The target is an (S)-ureidoglycine aminohydrolase cupin domain-containing protein from Gammaproteobacteria.

Target sequence: MNDQGILLERNPSPMKLEVMGVENWGIWKKEKSTFPWTYNQQETCYITRGRFIVTPEGGEPMEFRRGDLITFPEGMKCTWEIIEDVEKYYDFQ

Starting antibody Fv, with heavy (H:) and light (L:) chains each numbered sequentially: VH: QVQLVQSGAEVKKPGASVKVSCKAFGYTFTNYVMHWVRQAPGQGLEWVGWINLNRGKTNYAQKFQGRVTMTRDTSISTAYMELSRLRSDDTAVYYCARHSYMIPAFDIWGQGTMVTVSS VL: DIQMTQSPSSVSASVGDRVTIACRASESVTDDLNWYQQRPGKAPQLLIYAASNLQSGVPSRFSGSGSGTDFTLTINSLQPEDFATYYCQQVYYRPVTFGGGTKLEIK

Computed backbone of the complex, before any changes:
């Protein structure tokens, strides 16, 4: 977890992904772009393709890529910069 | 006070079925996965399968596929394992164990249920 | 399936001894390796998770090390209550598999 409350685990085991039920989560795809985002709910996601940067409001940029399991905290305002087209599984809490 | 309490010992004949229960106390039942593990007398630990307690999805070890069914009743925080077409080599203690992705291990185990299969 | 091989299968030692138990995975499990203690007639209890992390309430004389395929459980200054069977377990890939166990007997 960084200072902004983002949790990151790189390359979690296949067993962990199965236990979490990742294959039953929603699917999201986004082409190269930059956009603002506000998390109205905590989001956990698993990145299957691409690279992107999330810069929290008032915080430091953080880069993510294929194989990352990420939790973004409820209430975080940020900017997403998609560098390579992204595909992810996601679940809201 | 976190614990798993299993149903009592069972004696069954070959060909019968058994259903073992596992009741959870002291934590939010649906936030975890429940595994079932068995241990034949004097032998090691053998994984049977798991059930996601929130969604009900299951996965079974190949040797039990077609003979085991894992279910749960979230209203009473209870998981079940039913094993059918019993044979003598199914004689074992059957354990339930919870699995948390925060601690990626089986951190709480039930006390075990002895299932004896004999003529 | 990932095969877990424990050695030795049994060990006899005295109170105060240092004991090591080895666990080898047939392929890398990264650090997704756990250790359990099972006392006679009782359910297994978690000792070490993720190769080296001591579970809450477990005495500091227990430690785990290793990653990938080769792992070790160490008990420093063996106590009478440590008479038990010890199992390693991988949770990296389905099916979950355990080592064959190491029975620790007190002389």
């Amino acid at each position: 977890m960084n200072d902004q409350g983002i949790l990151l685990e790189r390359n979690p085991s296949p067993m962990k992904l199965e236990v979490m039920g990742v294959e039953n989560w929603g699917i999201w795809k986004k082409e190269k772009s930059t956009f603002p985002w506000t998390y109205n709910q905590q989001e956990t996601c698993y990145i299957t393709r691409g690279r992107f940067i999330v810069t929290p409001e008032g915080g430091e940029p953080m880069e993510f890529r294929r194989g990352d399991l990420i939790t973004f905290p409820e209430g975080m305002k940020c900017t997403w910069e998609i560098i390579e087209d992204v595909e992810k599984y996601y679940d809201f809490q | 006070q976190v614990q798993l309490v299993q149903s009592g010992a069972e004696v069954k004949k070959p060909g019968a079925s058994v259903k073992v229960s596992c009741k959870a106390f002291g934590y939010t039942f649906t936030n975890y996965v429940m595994h079932w593990v068995r241990q034949a007398p004097g032998q090691g630990l053998e994984w049977v399968g798991w059930i996601n307690l929130n969604r009900g999805k299951t996965n079974y070890a190949q040797k039990f596929q077609g003979r085991v069914t894992m279910t749960r009743d979230t209203s009473i925080s209870t998981a079940y394992m039913e094993l059918s077409r019993l044979r003598s080599d199914d004689t074992a203690v059957y354990y339930c164990a919870r699995h948390s992705y925060m601690i990626p291990a089986f951190d709480i185990w039930g006390q075990g249920t002895m299932v004896t299969v004999s003529s | 399936d990932i095969q877990m091989t424990q050695s030795p299968s049994s060990v006899s030692a005295s109170v105060g001894d240092r004991v090591t138990i080895a666990c080898r995975a047939s392929e890398s499990v990264t650090d997704d390796l756990n250790w359990y203690q099972q006392r006679p007639g009782k359910a297994p209890q978690l000792l070490i998770y993720a190769a080296s992390n001591l579970q809450s309430g477990v005495p500091s004389r227990f430690s785990g090390s290793g990653s990938g395929t080769d792992f070790t459980l160490t008990i420093n200054s063996l106590q009478p209550e440590d008479f038990a069977t010890y199992y390693c377990q991988q949770v990296y890939y389905r099916p979950v598999t355990f080592g064959g166990g190491t029975k620790l007997e007190i002389k």

All structures here are computer models, and the effects on binding are predicted from them, not measured.

The first candidate is L:Y92P + L:R94K, both in CDR-L3. L:Y92 rests against target S13 and P14 and shares a backbone hydrogen bond with M15, while L:R94 lies along target E18 and forms a salt bridge with it. Predicted affinity decreases sharply from the starting design, which remains the parent. The variant cannot be placed reliably. Proline lacks an amide hydrogen and restricts the backbone, so it may disrupt the bond to M15, but the lysine could also contribute.

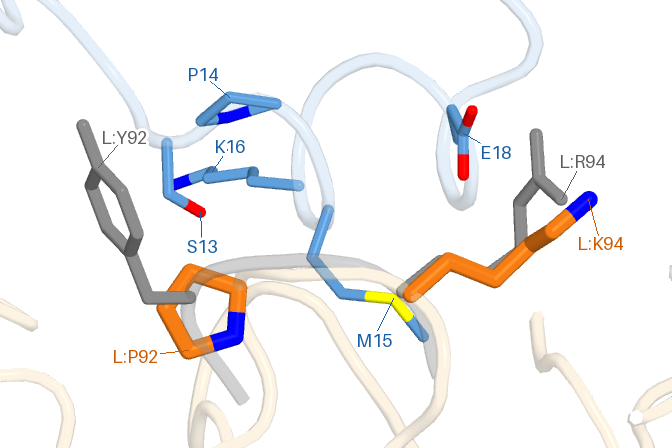
L:Y92P + L:R94K laid onto the parent's pose, with old side chains in gray, new ones in orange, and target S13, P14, M15, K16 and E18 in blue. Each close-up shows one of several predicted models, with close polar atoms joined by dashes; a bond that most other predictions lack is treated as absent in the text.

H:V33Y + L:V96L enlarges two valines, one in CDR-H1 that touches target V19 and one in CDR-L3 that touches target M15. The pair is predicted to be very damaging. No dependable binding mode emerges, though one or both sites may lack room for a larger side chain against this helical part of the target.

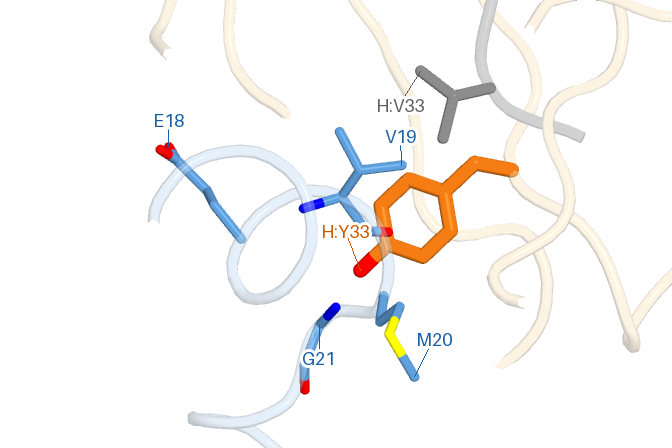
H:V33Y beside target E18, V19, M20 and G21.

L:Y92W alone changes the ring that lies against target S13 and P14. This candidate is predicted to bind worse than the parent. Its contacts are uncertain, but aromatic character alone seems insufficient here, and the broader indole may fit less well than tyrosine.

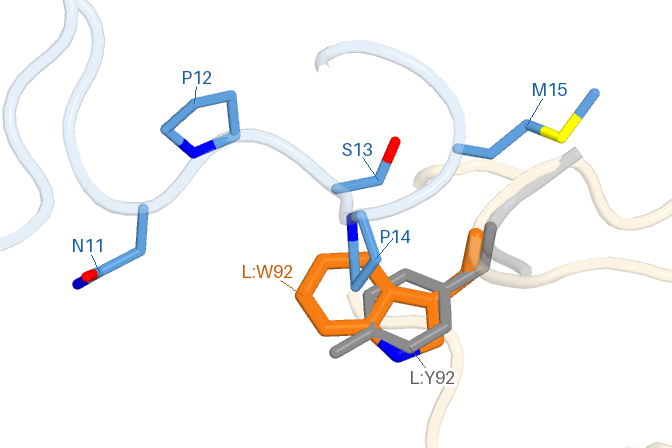
L:Y92W with the target stretch from N11 to M15.

L:V91W replaces the neighboring CDR-L3 valine, which only grazes target S13 and M15. Predicted affinity decreases. The model offers no trustworthy placement to explain why, although a marginal contact need not mean there is space for a large ring.

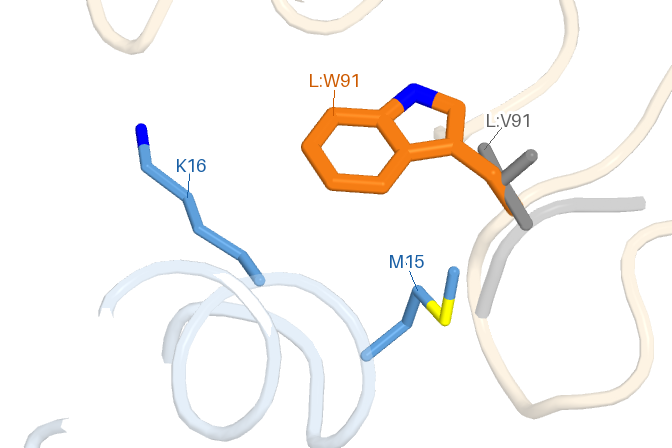
L:V91W near target M15 and K16.

L:V91N + L:Y92W alters both positions, the valine at the fringe of target S13 and M15 and the tyrosine against S13 and P14. The combination is predicted to be damaging. Its geometry is unresolved, and because the tryptophan is unfavorable by itself, little can be concluded about the asparagine.

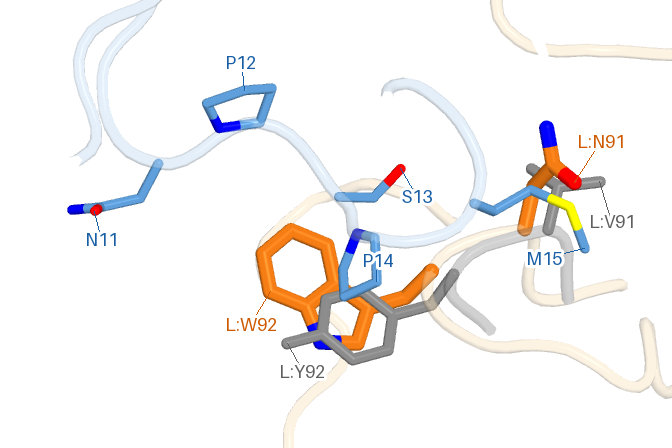
L:V91N + L:Y92W alongside target N11 through M15.

L:D32Y + L:Y92M changes a CDR-L1 aspartate that brushes target S13, together with the tyrosine covering S13 and P14. The candidate is predicted to bind worse, leaving the starting design as the parent. No reliable contacts can be assigned. Flexible methionine may be a poor substitute for a flat ring against proline, though the added bulk at L:32 could matter too.

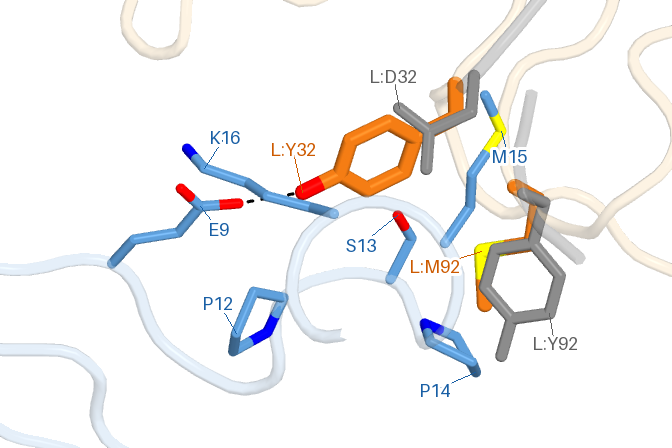
L:D32Y + L:Y92M with target E9 and P12 through K16.

In H:M102D + L:R94S, the CDR-H3 methionine being replaced has no consistent target contact, while the arginine forms the salt bridge to target E18. Predicted affinity increases, and this candidate becomes the parent. L:S94 hydrogen-bonds to E18, and H:D102 makes no lasting contact either. A small hydroxyl may suit this glutamate better than a long charged side chain does, but the aspartate could also act through loop shape or overall charge.

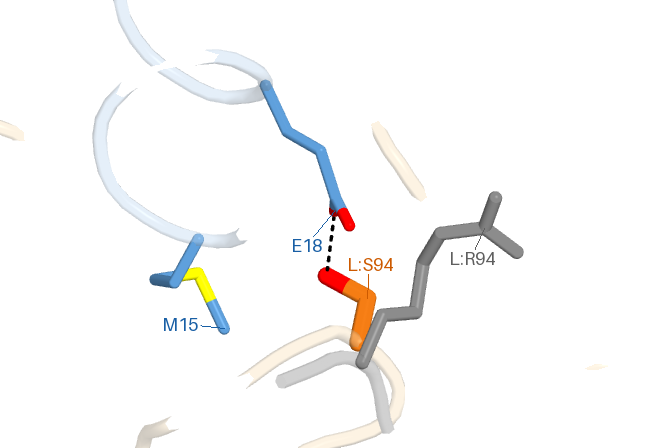
L:R94S next to target M15 and E18.

H:D102F + L:Y92K replaces that noncontacting aspartate and the tyrosine lying on target S13 and P14. Together they are predicted to be damaging. L:K92 keeps the backbone bond to M15 but loses the ring's packing, and L:S94 loses its bond to E18. H:F102 reaches target L7, H:Y101 trades target V19 for L7 and T71, and L:V91 gains a backbone hydrogen bond with target S13. These new contacts apparently do not repay the losses.

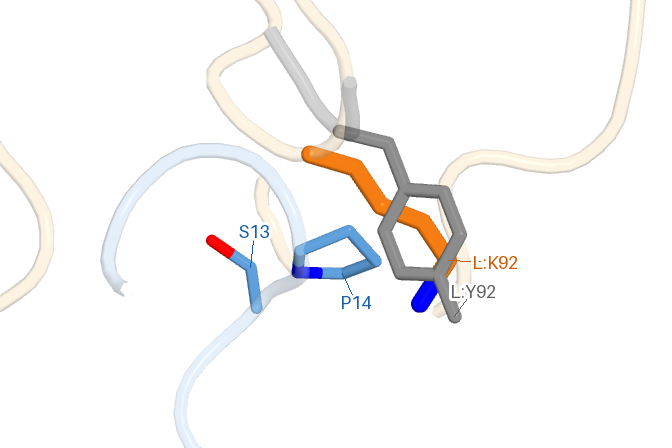
L:Y92K beside target S13 and P14.

H:D102I + L:S94R puts a hydrophobic residue back at the noncontacting CDR-H3 site and restores arginine where serine bonds to target E18. Predicted affinity decreases. The salt bridge to E18 returns, while the one between H:R55 and target D91 disappears. This supports keeping the aspartate and serine together, without showing which matters more.

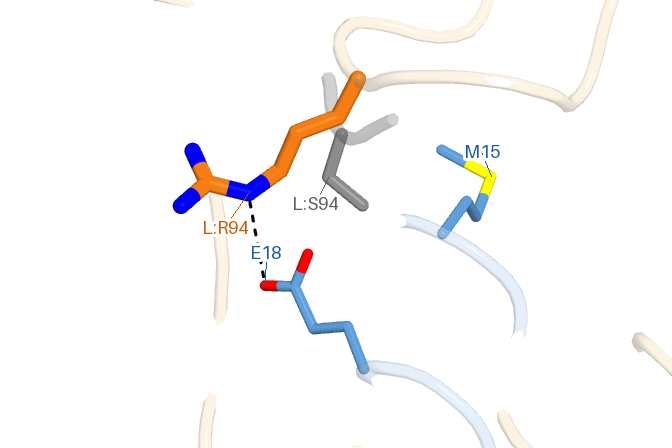
L:S94R with target M15 and E18.

H:R55Y + L:D32G removes the CDR-H2 arginine paired with D91, on a target strand, and the aspartate at the edge of target S13. The substitutions are predicted to be tolerated, with affinity about unchanged, and the parent is retained. H:Y55 settles against target G21, and L:G32 has no stable contact. The new packing may offset the lost salt bridge, or that bridge may contribute little.

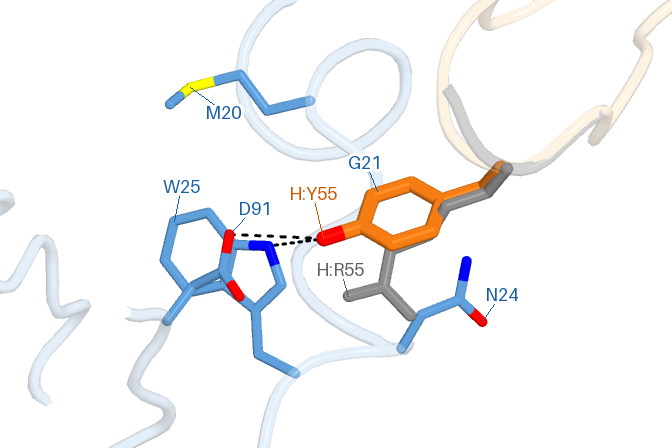
H:R55Y, with the parent laid onto the new pose, among target M20, G21, N24, W25 and D91.

H:N52D + L:D32S changes a CDR-H2 asparagine that hydrogen-bonds to the backbone of target V19, along with the aspartate that skims S13. This candidate is predicted to bind worse. H:D52 no longer holds a target contact, whereas L:S32 still brushes S13. The likelier cause is at H:52, since an asparagine amide can donate a hydrogen bond to a backbone carbonyl and a charged aspartate cannot, but neither substitution is tested alone.

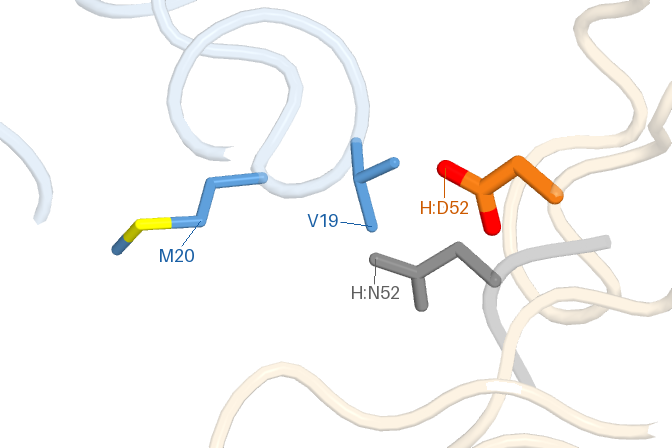
H:N52D near target V19 and M20.

L:Y93K replaces a CDR-L3 tyrosine that leans on target P14. It is predicted to be advantageous and is carried into the parent. The lysine also lies against P14, so the contacts do not explain the gain. A positive charge may suit this acidic target, although no new salt bridge appears.

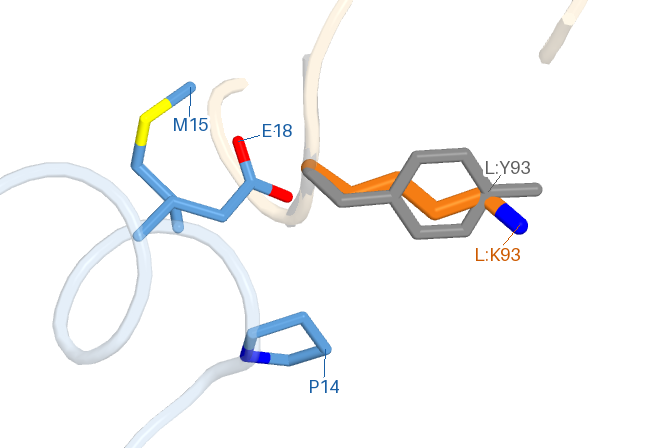
L:Y93K beside target P14, M15 and E18.

H:K57Y + H:Y101F alters two heavy-chain loops. The CDR-H2 lysine forms a salt bridge with target E23, and the CDR-H3 tyrosine covers V19 and M20 and makes a backbone hydrogen bond with K16. The candidate is predicted to bind better and becomes the parent. H:Y57 gives up the salt bridge and spreads across target M20, G21 and N24, while H:F101 keeps V19 and M20 without the K16 bond. Broader packing around M20 plausibly outweighs the lost polar contacts, though the credit cannot be divided between the substitutions.

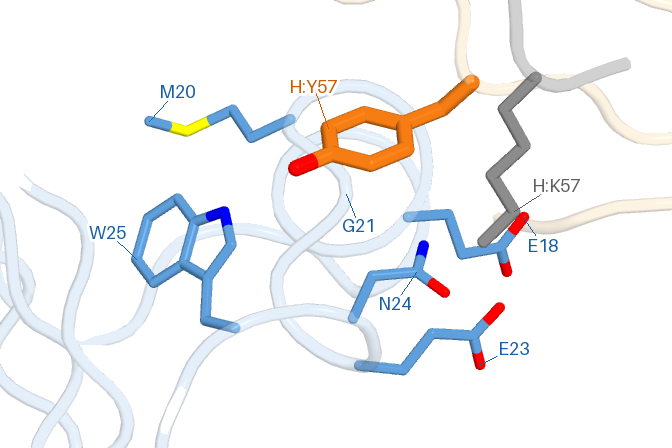
H:K57Y with target E18, M20, G21, E23, N24 and W25.

L:S94F replaces the serine, which in this parent holds target E18 through hydrogen bonds involving both side chain and backbone. Predicted affinity decreases steeply. The phenylalanine presses on target M15, E18 and V19, but the hydrogen bonds vanish and H:Y57 loses M20. The ring probably deprives the glutamate of a polar partner and shifts the neighboring interface.

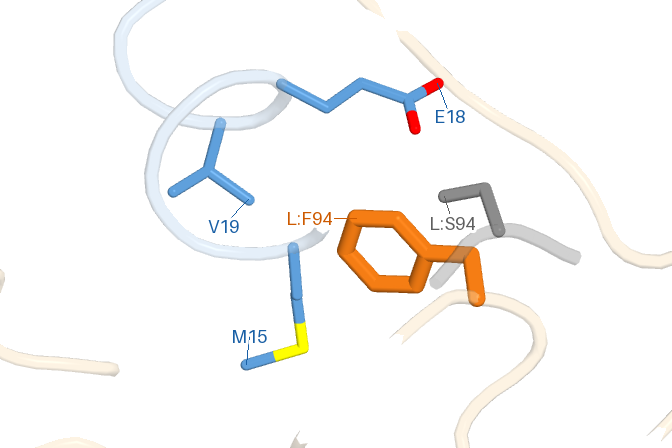
L:S94F among target M15, E18 and V19.

L:S94I exchanges the same serine, bonded to target E18, for a branched aliphatic residue. It is predicted to be damaging, though less so than phenylalanine. Isoleucine contacts M15 and E18, and L:V96 also meets M15, yet the hydrogen bonds and the H:Y57 contact with M20 are again lost. Both single substitutions suggest that hydrophobic packing cannot replace a small polar residue here.

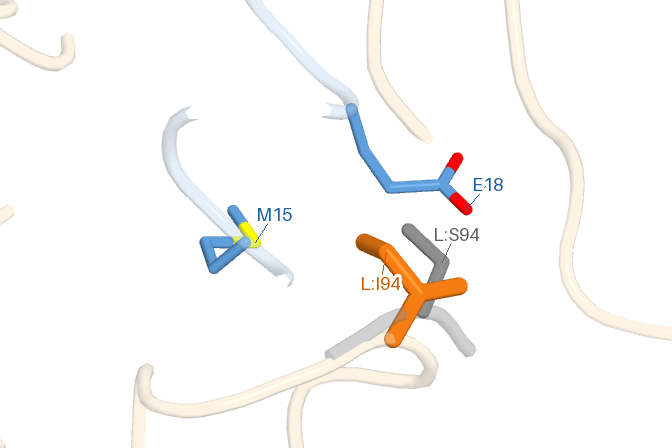
L:S94I next to target M15 and E18.

H:Y57V + L:Y92T shrinks two tyrosines, the first spanning target M20, G21 and N24 and the second resting on P14 with its backbone bonded to M15. The pair is predicted to bind worse than the parent. H:V57 makes no persistent contact, and L:T92 retains only the backbone bond. In CDR-H3, H:F101 moves from target M20 toward M15 and K16, and H:H99 loses M15. The shorter side chains probably cannot reach the surfaces that the rings cover.

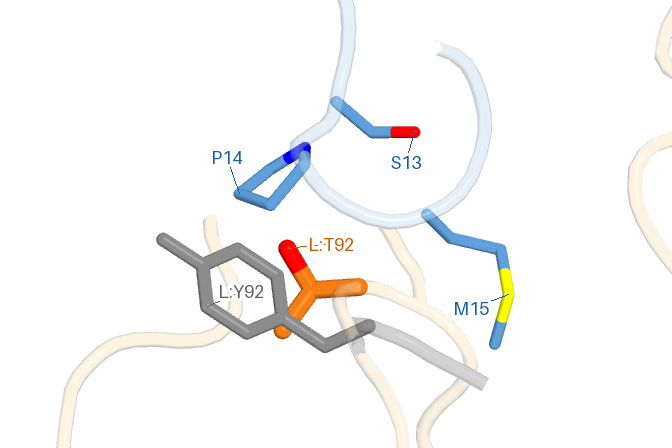
L:Y92T beside target S13, P14 and M15.

H:N52W + L:V91F puts aromatic rings in place of the asparagine bonded to the target V19 backbone and the valine that grazes M15. This is predicted to be highly damaging. Neither ring makes more than a glancing contact, and the V19 hydrogen bond is gone. H:Y57 loses target M20 and G21 and H:H99 loses M15, although H:W50 and H:N59 gain hydrogen bonds to E18. The added bulk seems to displace useful packing while supplying little of its own.

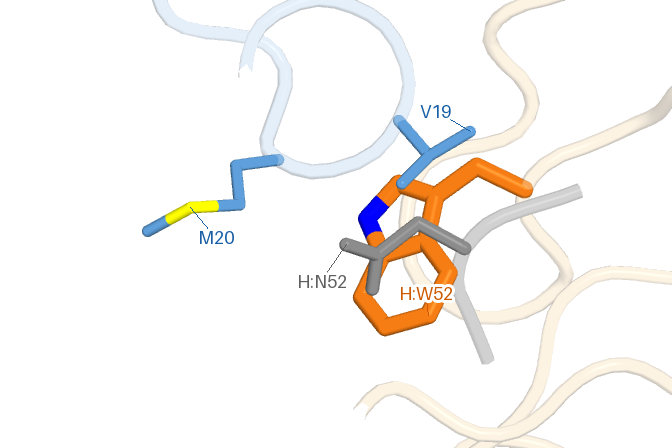
H:N52W near target V19 and M20.

The best design overall carries H:K57Y + H:Y101F + H:M102D + L:Y93K + L:R94S. It is predicted to bind far better than the starting design, with moderate confidence in its modelled interface.

Final sequence: VH: QVQLVQSGAEVKKPGASVKVSCKAFGYTFTNYVMHWVRQAPGQGLEWVGWINLNRGYTNYAQKFQGRVTMTRDTSISTAYMELSRLRSDDTAVYYCARHSFDIPAFDIWGQGTMVTVSS VL: DIQMTQSPSSVSASVGDRVTIACRASESVTDDLNWYQQRPGKAPQLLIYAASNLQSGVPSRFSGSGSGTDFTLTINSLQPEDFATYYCQQVYKSPVTFGGGTKLEIK

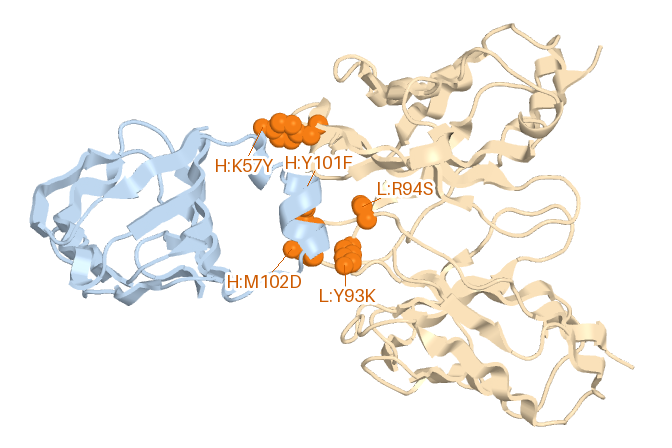
The whole final complex, with the target in pale blue, the binder in pale orange and side chains that differ from the start as orange spheres.

The predictions favor a binder that fits closely around the target's largely helical stretch from P14 to N24. On the heavy chain, aromatic H:Y57 and H:F101 cover M20 and its neighbors, while H:V33, H:W50 and H:H99 gather around V19. H:52 appears to need a compact hydrogen-bond donor such as asparagine for the V19 backbone. On the light chain, tyrosine is preferred at L:92, with its ring on P14 and its backbone bonded to M15, and small, polar serine is preferred at L:94 opposite E18. Lysine at L:93 is favored for reasons the contacts leave open, and aspartate at H:102 is worth retaining although its own contribution is untested.

Salt bridges appear negotiable, since those to target E18, E23 and D91 are each given up in a candidate with equal or higher predicted affinity. The predictions argue against hydrophobic bulk at L:94 and tryptophan at L:91 or L:92. Paired substitutions also caution against removing the rings at H:57 and L:92, replacing H:N52, or enlarging H:V33 and L:V96 together.